A binding site made largely of helix poses a problem of mixed chemistry: small apolar side chains lie among long charged ones, and a binder must cover the first without burying the second unpaired. The target here was such a surface on 5-carboxymethyl-2-hydroxymuconate isomerase from Pseudomonadaceae, and the binder was a nanobody. All structures and effects on binding described here were inferred by computation, and none was observed.

Target sequence: MPHIAIDYTANLAGDLQPLGLPRKLHEAALALGVFPLNGLRTFARAIDHYHVGADTCDEAFIQIQVRIAPGRPEELRQRIVDTLFATAEQALATLIDKRPVGLQLEITEFDRRLTRMAGSLPTA

Starting nanobody: QVQLQESGGGLVQAGGSLRLSCAASGSLNDTDIFGWYRQAPGKQREFVAISIGGLFLTAGSVKGRFTISRDNAKNTVYLQMNSLEPEDTAVYYCNVFRGGRIYWGQGTQVTVSA

In silico complex, binder last:
Amino acid sequence: MPHIAIDYTANLAGDLQPLGLPRKLHEAALALGVFPLNGLRTFARAIDHYHVGADTCDEAFIQIQVRIAPGRPEELRQRIVDTLFATAEQALATLIDKRPVGLQLEITEFDRRLTRMAGSLPTA
Amino acid sequence: QVQLQESGGGLVQAGGSLRLSCAASGSLNDTDIFGWYRQAPGKQREFVAISIGGLFLTAGSVKGRFTISRDNAKNTVYLQMNSLEPEDTAVYYCNVFRGGRIYWGQGTQVTVSA
Repeated sequence: MPHIAIDYTANLAGDLQPLGLPRKLHEAALALGVFPLNGLRTFARAIDHYHVGADTCDEAFIQIQVRIAPGRPEELRQRIVDTLFATAEQALATLIDKRPVGLQLEITEFDRRLTRMAGSLPTA
Repeated sequence: QVQLQESGGGLVQAGGSLRLSCAASGSLNDTDIFGWYRQAPGKQREFVAISIGGLFLTAGSVKGRFTISRDNAKNTVYLQMNSLEPEDTAVYYCNVFRGGRIYWGQGTQVTVSA
């Protein structure tokens, strides 16, 4: 059940949406071939109340959290982070070149014992 | 099991170019994910480039200078490195992700002199 959550400062909204970051991350994650299809969910949220750095030149921030099931070996987790971060950097290249924006991506593992799942999405 | 052999490394002057090759044992699958990584002395291994699902992606630190490509007929993946800088000095490794596992080559040295 991997989730790709994108939080961005609201001062990016107009510049970010044409770049298609959620779709590009979703497609890269599918191409890795390591996630169940209907467990993969990618979404973005605008953050209205924020401070970034010195807060003097309209600084912006994009944070990407990827939550995955535990049990994958370290090399595979590194492959996932490298692939998804490179995808984000490439998708955001013109934005990063034009204005002060930070980009961060991290992977976390959820606790399987404290997670429940249900629904009617097709299984793979 | 996949065996990988890098070649094409060497000594080059700053501003120069090199093309690294990574020859794979056996045929390449469309779902294989190839990567280039590098490791400078005393530093952690660093992502350079990846070929995944028809996409070719590079790390921001080599953006515009390095290009990954693949030739399925030759079972080979390439890294074209242009505008080389002394900071690019490292051992360069290719790898492939196949069947849930990552297989690494032995590496090729690239040295960029000022």

Numbering runs sequentially along each chain, without an antibody scheme. Each design was compared with its parent, the best design up to that point.

In the starting model, the nanobody's Ile33 and Ile52 lay against target Leu32, and its Phe97 covered target Val34 and Leu76. Hydrogen bonds joined binder Tyr37, Asn95 and Trp104 to target Asp82, Arg79 and Glu75, respectively.

The first design combined D30S, G53R and I102A, and scored far below the parent. No reliable pose emerged. Binder Asp30 had made no steady contact, Gly53 had grazed target Ala31, and Ile102 had rested on target Glu75. Crowding by arginine or lost packing with alanine could each have contributed.

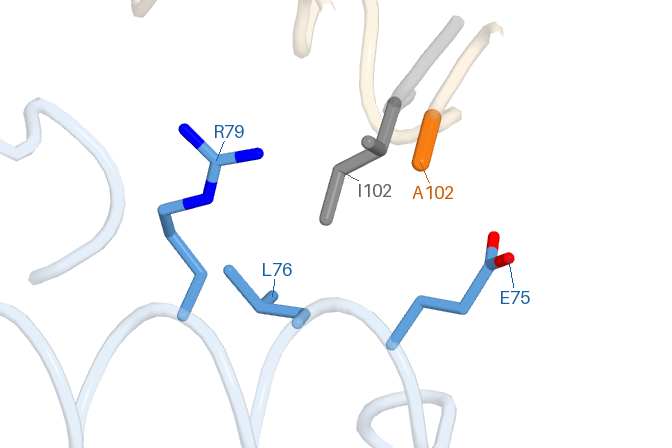
I102A near target Glu75, Leu76 and Arg79, with the old side chain gray, the new one orange and target residues blue. Throughout, dashed lines are the polar contacts of just the one model drawn; the discussion ignores those that don't recur across predictions.

Together, F34M, L57I and G100E were predicted to stabilize the complex. In CDR3, Glu100 reached target Val34 and Leu76, where glycine had made no steady contact. Binder Ile57 kept leucine's contacts with target Ala86, Thr87 and Gln90, while Met34 gave up a faint touch on target Arg79. The backbones of binder Phe56 and Thr58 gained hydrogen bonds to target Gln90, although Ile33 lost its backbone bond to Arg79. No edit could be credited alone, and all three were carried forward.

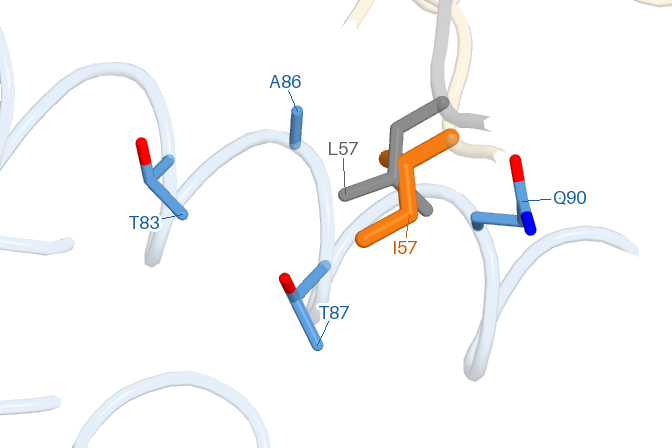
L57I beside target Thr83, Ala86, Thr87 and Gln90.

The pair I52L and F97Y was predicted to be neutral, so the parent stayed. Binder Leu52 added target Ala28 and Thr83 to isoleucine's contacts with Ala31 and Leu32. Tyr97 kept target Val34 and Leu76 and also met Arg79. Either the extra contacts mattered little or the edits offset each other.

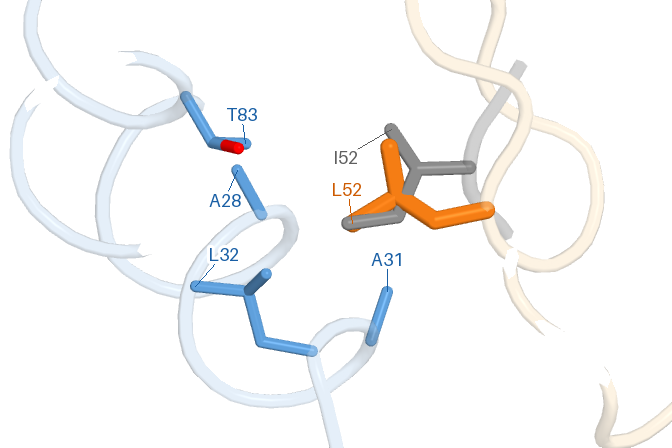
I52L among target Ala28, Ala31, Leu32 and Thr83.

F97K was predicted to destabilize the complex severely, and the model lost its defined pose. The binder's phenylalanine had covered target Val34 and Leu76. Lysine probably brought an unpaired charge to this apolar patch, close to the positive target Arg79.

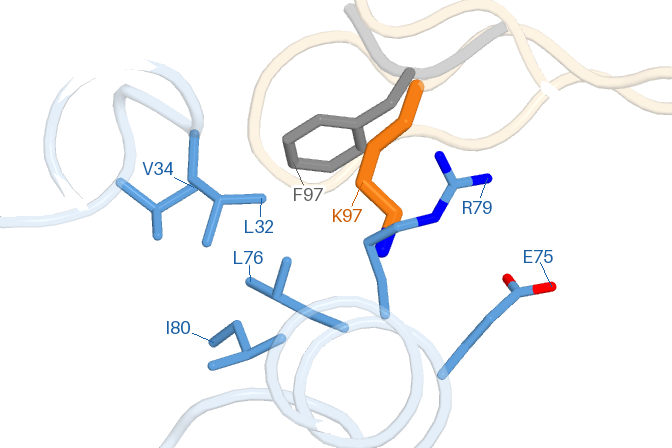
F97K overlaid on the parent's pose, near target Val34, Leu76 and Arg79.

With G53P and E100D, the design scored far below the parent. Binder Pro53 pressed on target Ala31, while neighboring Ile52 lost target Leu32. Asp100, one methylene shorter than glutamate, left target Val34 and Leu76 and only brushed Pro73. A stiffer CDR2, a shorter reach from CDR3, or both may have been responsible.

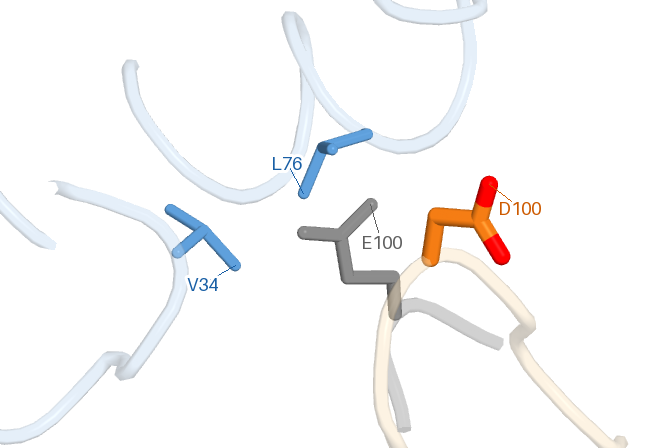
E100D beside target Val34 and Leu76.

N95Y was predicted to be strongly deleterious and yielded no dependable pose. The binder's asparagine had hydrogen-bonded to target Arg79, and a bulky phenol probably could not reproduce that short polar contact.

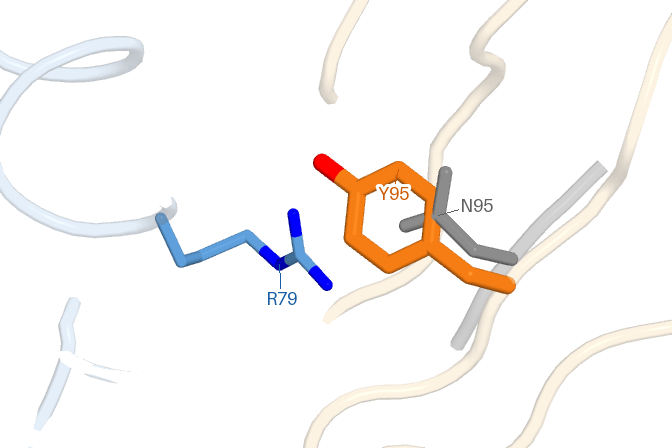
N95Y beside target Arg79.

The single edit I52M scored above the parent and was retained. Where the binder's isoleucine had contacted target Ala31 and Leu32, methionine also reached Ala28 and Thr83. Its flexible, unbranched chain plausibly fitted this shallow surface better. Leucine had reached the same residues without a gain, but in the company of F97Y, so the contacts alone did not settle the explanation.

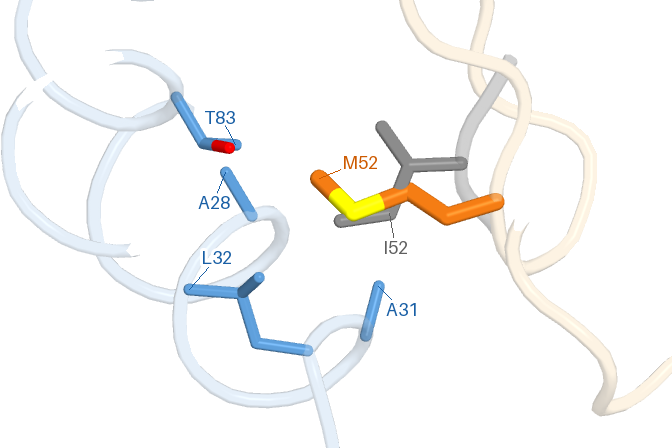
I52M among target Ala28, Ala31, Leu32 and Thr83.

A large destabilization was predicted for N95K, for which no pose could be trusted. A positive side chain now replaced the binder's partner for target Arg79, inviting repulsion. Taken with tyrosine, this suggested that the position needed a compact, uncharged polar group.

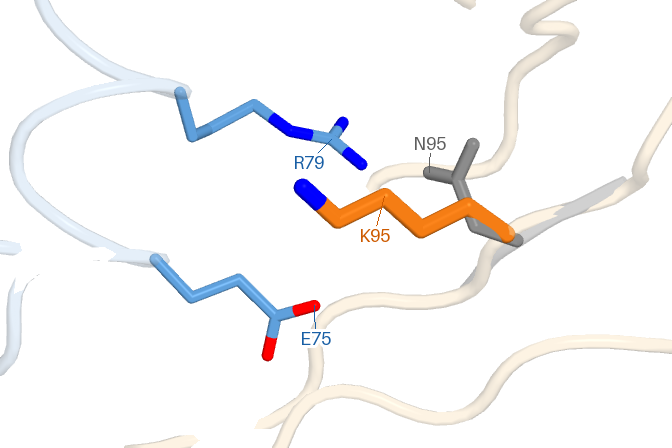
N95K overlaid on the parent's pose, near target Glu75 and Arg79.

I33L with F97L was predicted to be beneficial, and this design became the parent. Binder Leu33 stayed on target Leu32, while Leu97 kept target Leu76 but released Val34. Elsewhere, binder Glu100 formed a salt bridge with target Arg72, and Tyr37 settled against target Arg79. A smaller residue at 97 may have let the surfaces close, though neither edit was tested alone.

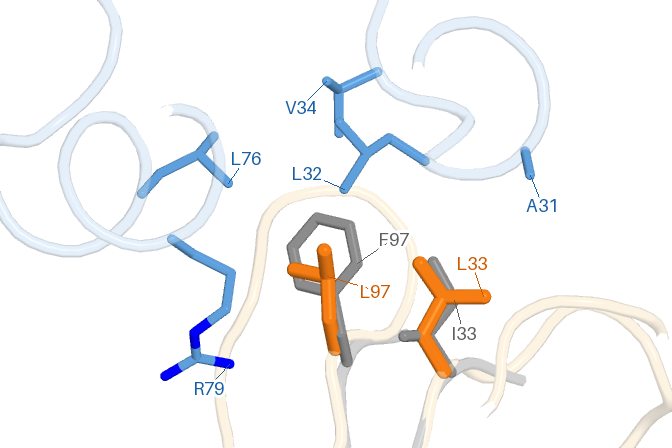
F97L and I33L near target Ala31, Leu32, Val34, Leu76 and Arg79.

The combination of T58W and L97D scored far below the parent, with no credible pose. Aspartate put a charge where the binder's leucine had covered target Leu76, a likely cost given the lysine result. Tryptophan may also have disturbed the backbone bond from binder position 58 to target Gln90.

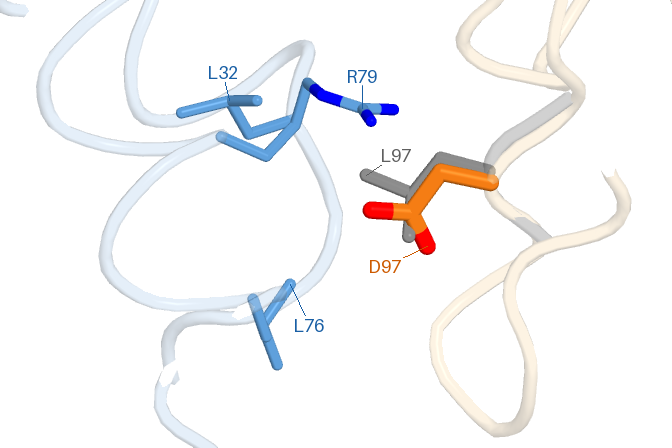
L97D overlaid on the parent's pose, near target Leu32, Leu76 and Arg79.

F56I and L97V together were predicted to destabilize the complex greatly. The nanobody adopted a different pose, in which Val97 lay on target Arg23 and Lys24 instead of Leu76, and Ile56 lacked the former backbone bond to target Gln90. Both new residues branch at the beta carbon, which may have suited the original fit poorly.

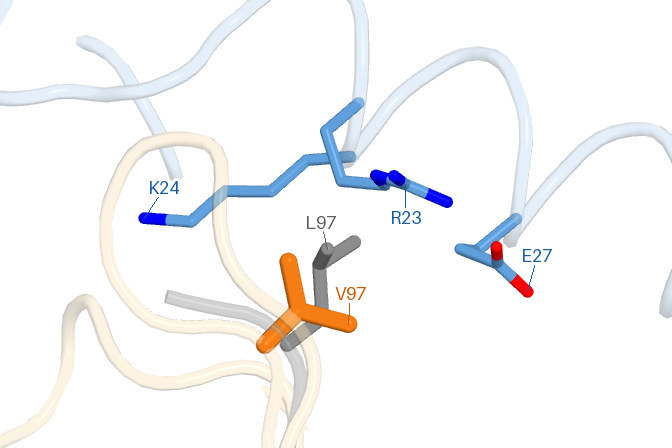
L97V near target Arg23, Lys24 and Glu27, with the parent overlaid on the variant's pose.

The design bearing L33F, F56A and I57F was predicted to be highly deleterious. Binder Phe33 added target Ala31, Thr83 and a backbone bond to Arg79, and Phe57 added target Gln90. However, binder Met52 lost target Leu32 and Thr83, Tyr37 stopped packing against Arg79, and Ala56 no longer bonded to Gln90. The new rings may have displaced better contacts than they made.

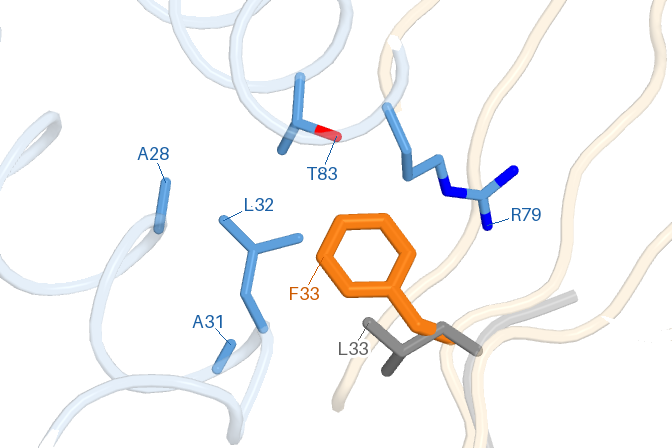
L33F among target Ala28, Ala31, Leu32, Arg79 and Thr83.

I102Y scored well below the parent, a large drop that left the pose unresolved. The binder's isoleucine had lain against target Glu75 and Arg79, presumably along their aliphatic stems, where a rigid ring may not have fitted.

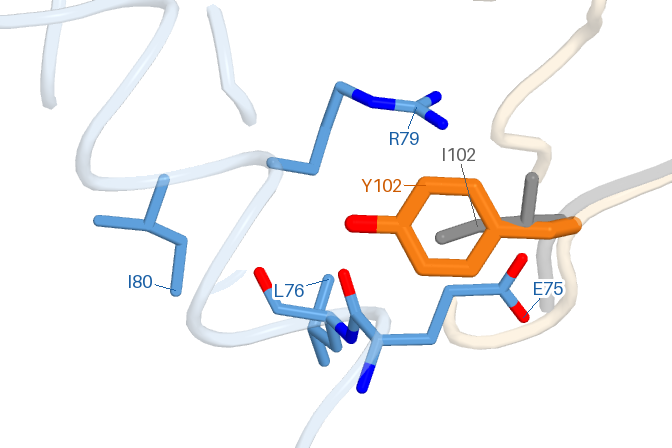
I102Y overlaid on the parent's pose, near target Glu75, Leu76 and Arg79.

L97W was predicted to be strongly destabilizing. The binder's tryptophan kept target Leu76 and added Arg79, so lost contact did not explain the result. Since phenylalanine and tyrosine had been accommodated in earlier designs, the larger indole may have exceeded the available space.

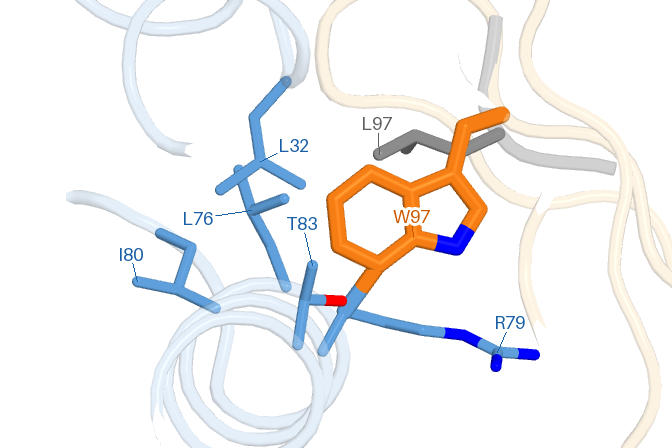
L97W among target Leu32, Leu76, Arg79, Ile80 and Thr83.

For L55W, the predicted effect was neutral, and the parent was kept. Tryptophan turned the binder's glancing contacts with target Glu27 and Ala31 into firmer packing. Meanwhile, binder Met52 lost target Ala31 and Leu32, and Leu97 lost Leu76, which may have canceled the gain.

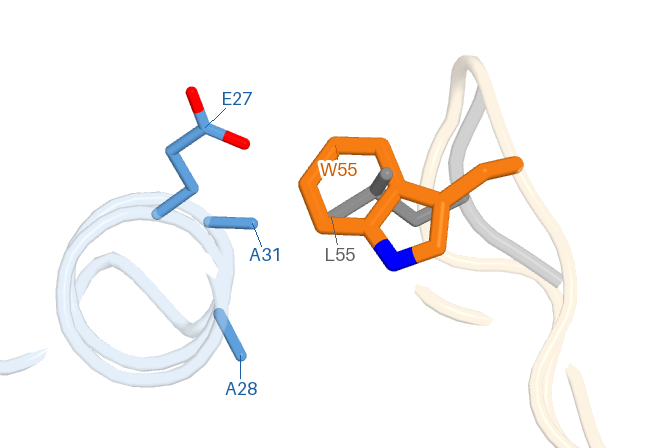
L55W beside target Glu27, Ala28 and Ala31.

I50V scored level with the parent and was not adopted. Both binder side chains only skimmed target Thr83, with valine also grazing Arg79. Although binder Met52 lost target Leu32, the missing methyl group appeared to matter little.

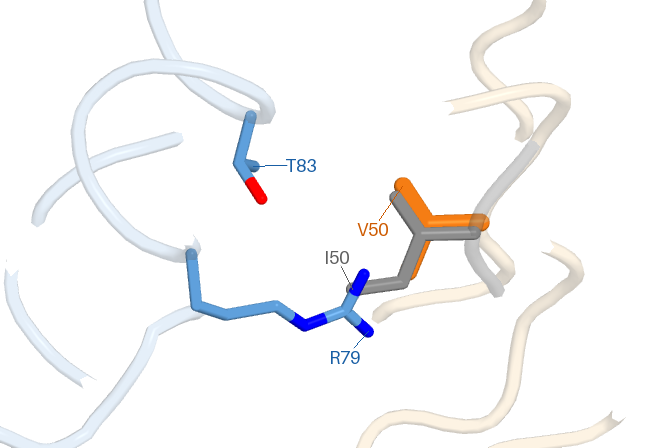
I50V near target Arg79 and Thr83.

The best design overall was therefore the one completed by I33L and F97L, which also carried F34M, I52M, L57I and G100E. It scored far above the starting nanobody, and its interface was predicted with confidence.

Final nanobody: QVQLQESGGGLVQAGGSLRLSCAASGSLNDTDLMGWYRQAPGKQREFVAISMGGLFITAGSVKGRFTISRDNAKNTVYLQMNSLEPEDTAVYYCNVLRGERIYWGQGTQVTVSA

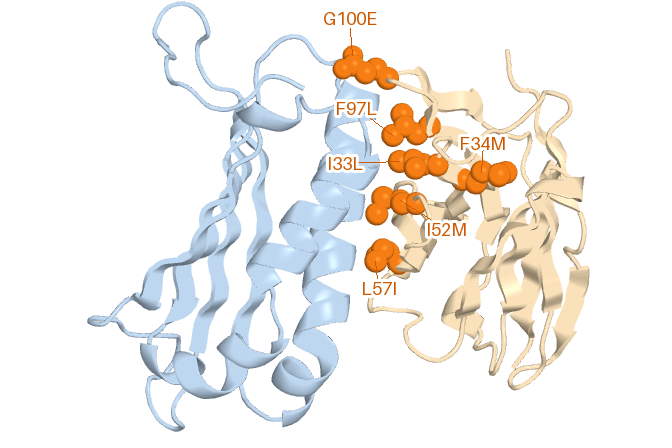
The final complex, with the target pale blue, the binder pale orange and side chains that differ from the start as orange spheres.

The predictions favored medium-sized apolar side chains over this target's apolar patches: binder Leu33 on target Leu32, Met52 across Ala28, Ala31, Leu32 and Thr83, Ile57 on Ala86 and Thr87, and Leu97 on Leu76. Binder Ile102 covered target Glu75 and Arg79, while framework Phe47 lay on target Asp82 and Ala86.

Around these, the favored model paired the target's polar groups. Target Arg79 bonded to the binder's small, neutral Asn95 and to Tyr37, which also engaged target Asp82. Binder Trp104 bonded to target Glu75, and the backbone at binder positions 56, 58 and 60 bonded to target Gln90 and Glu89. Salt bridges linked binder Glu100 to target Arg72 and binder Lys63 to target Asp97.

The predictions argued most clearly against lysine or tyrosine at binder position 95, charge or tryptophan at 97, and tyrosine at 102. Shortening Glu100 or replacing Gly53 was suspect, although tested only in combination. Across the site, they favored side chains that fitted without displacing their neighbors over those that merely touched more of the target.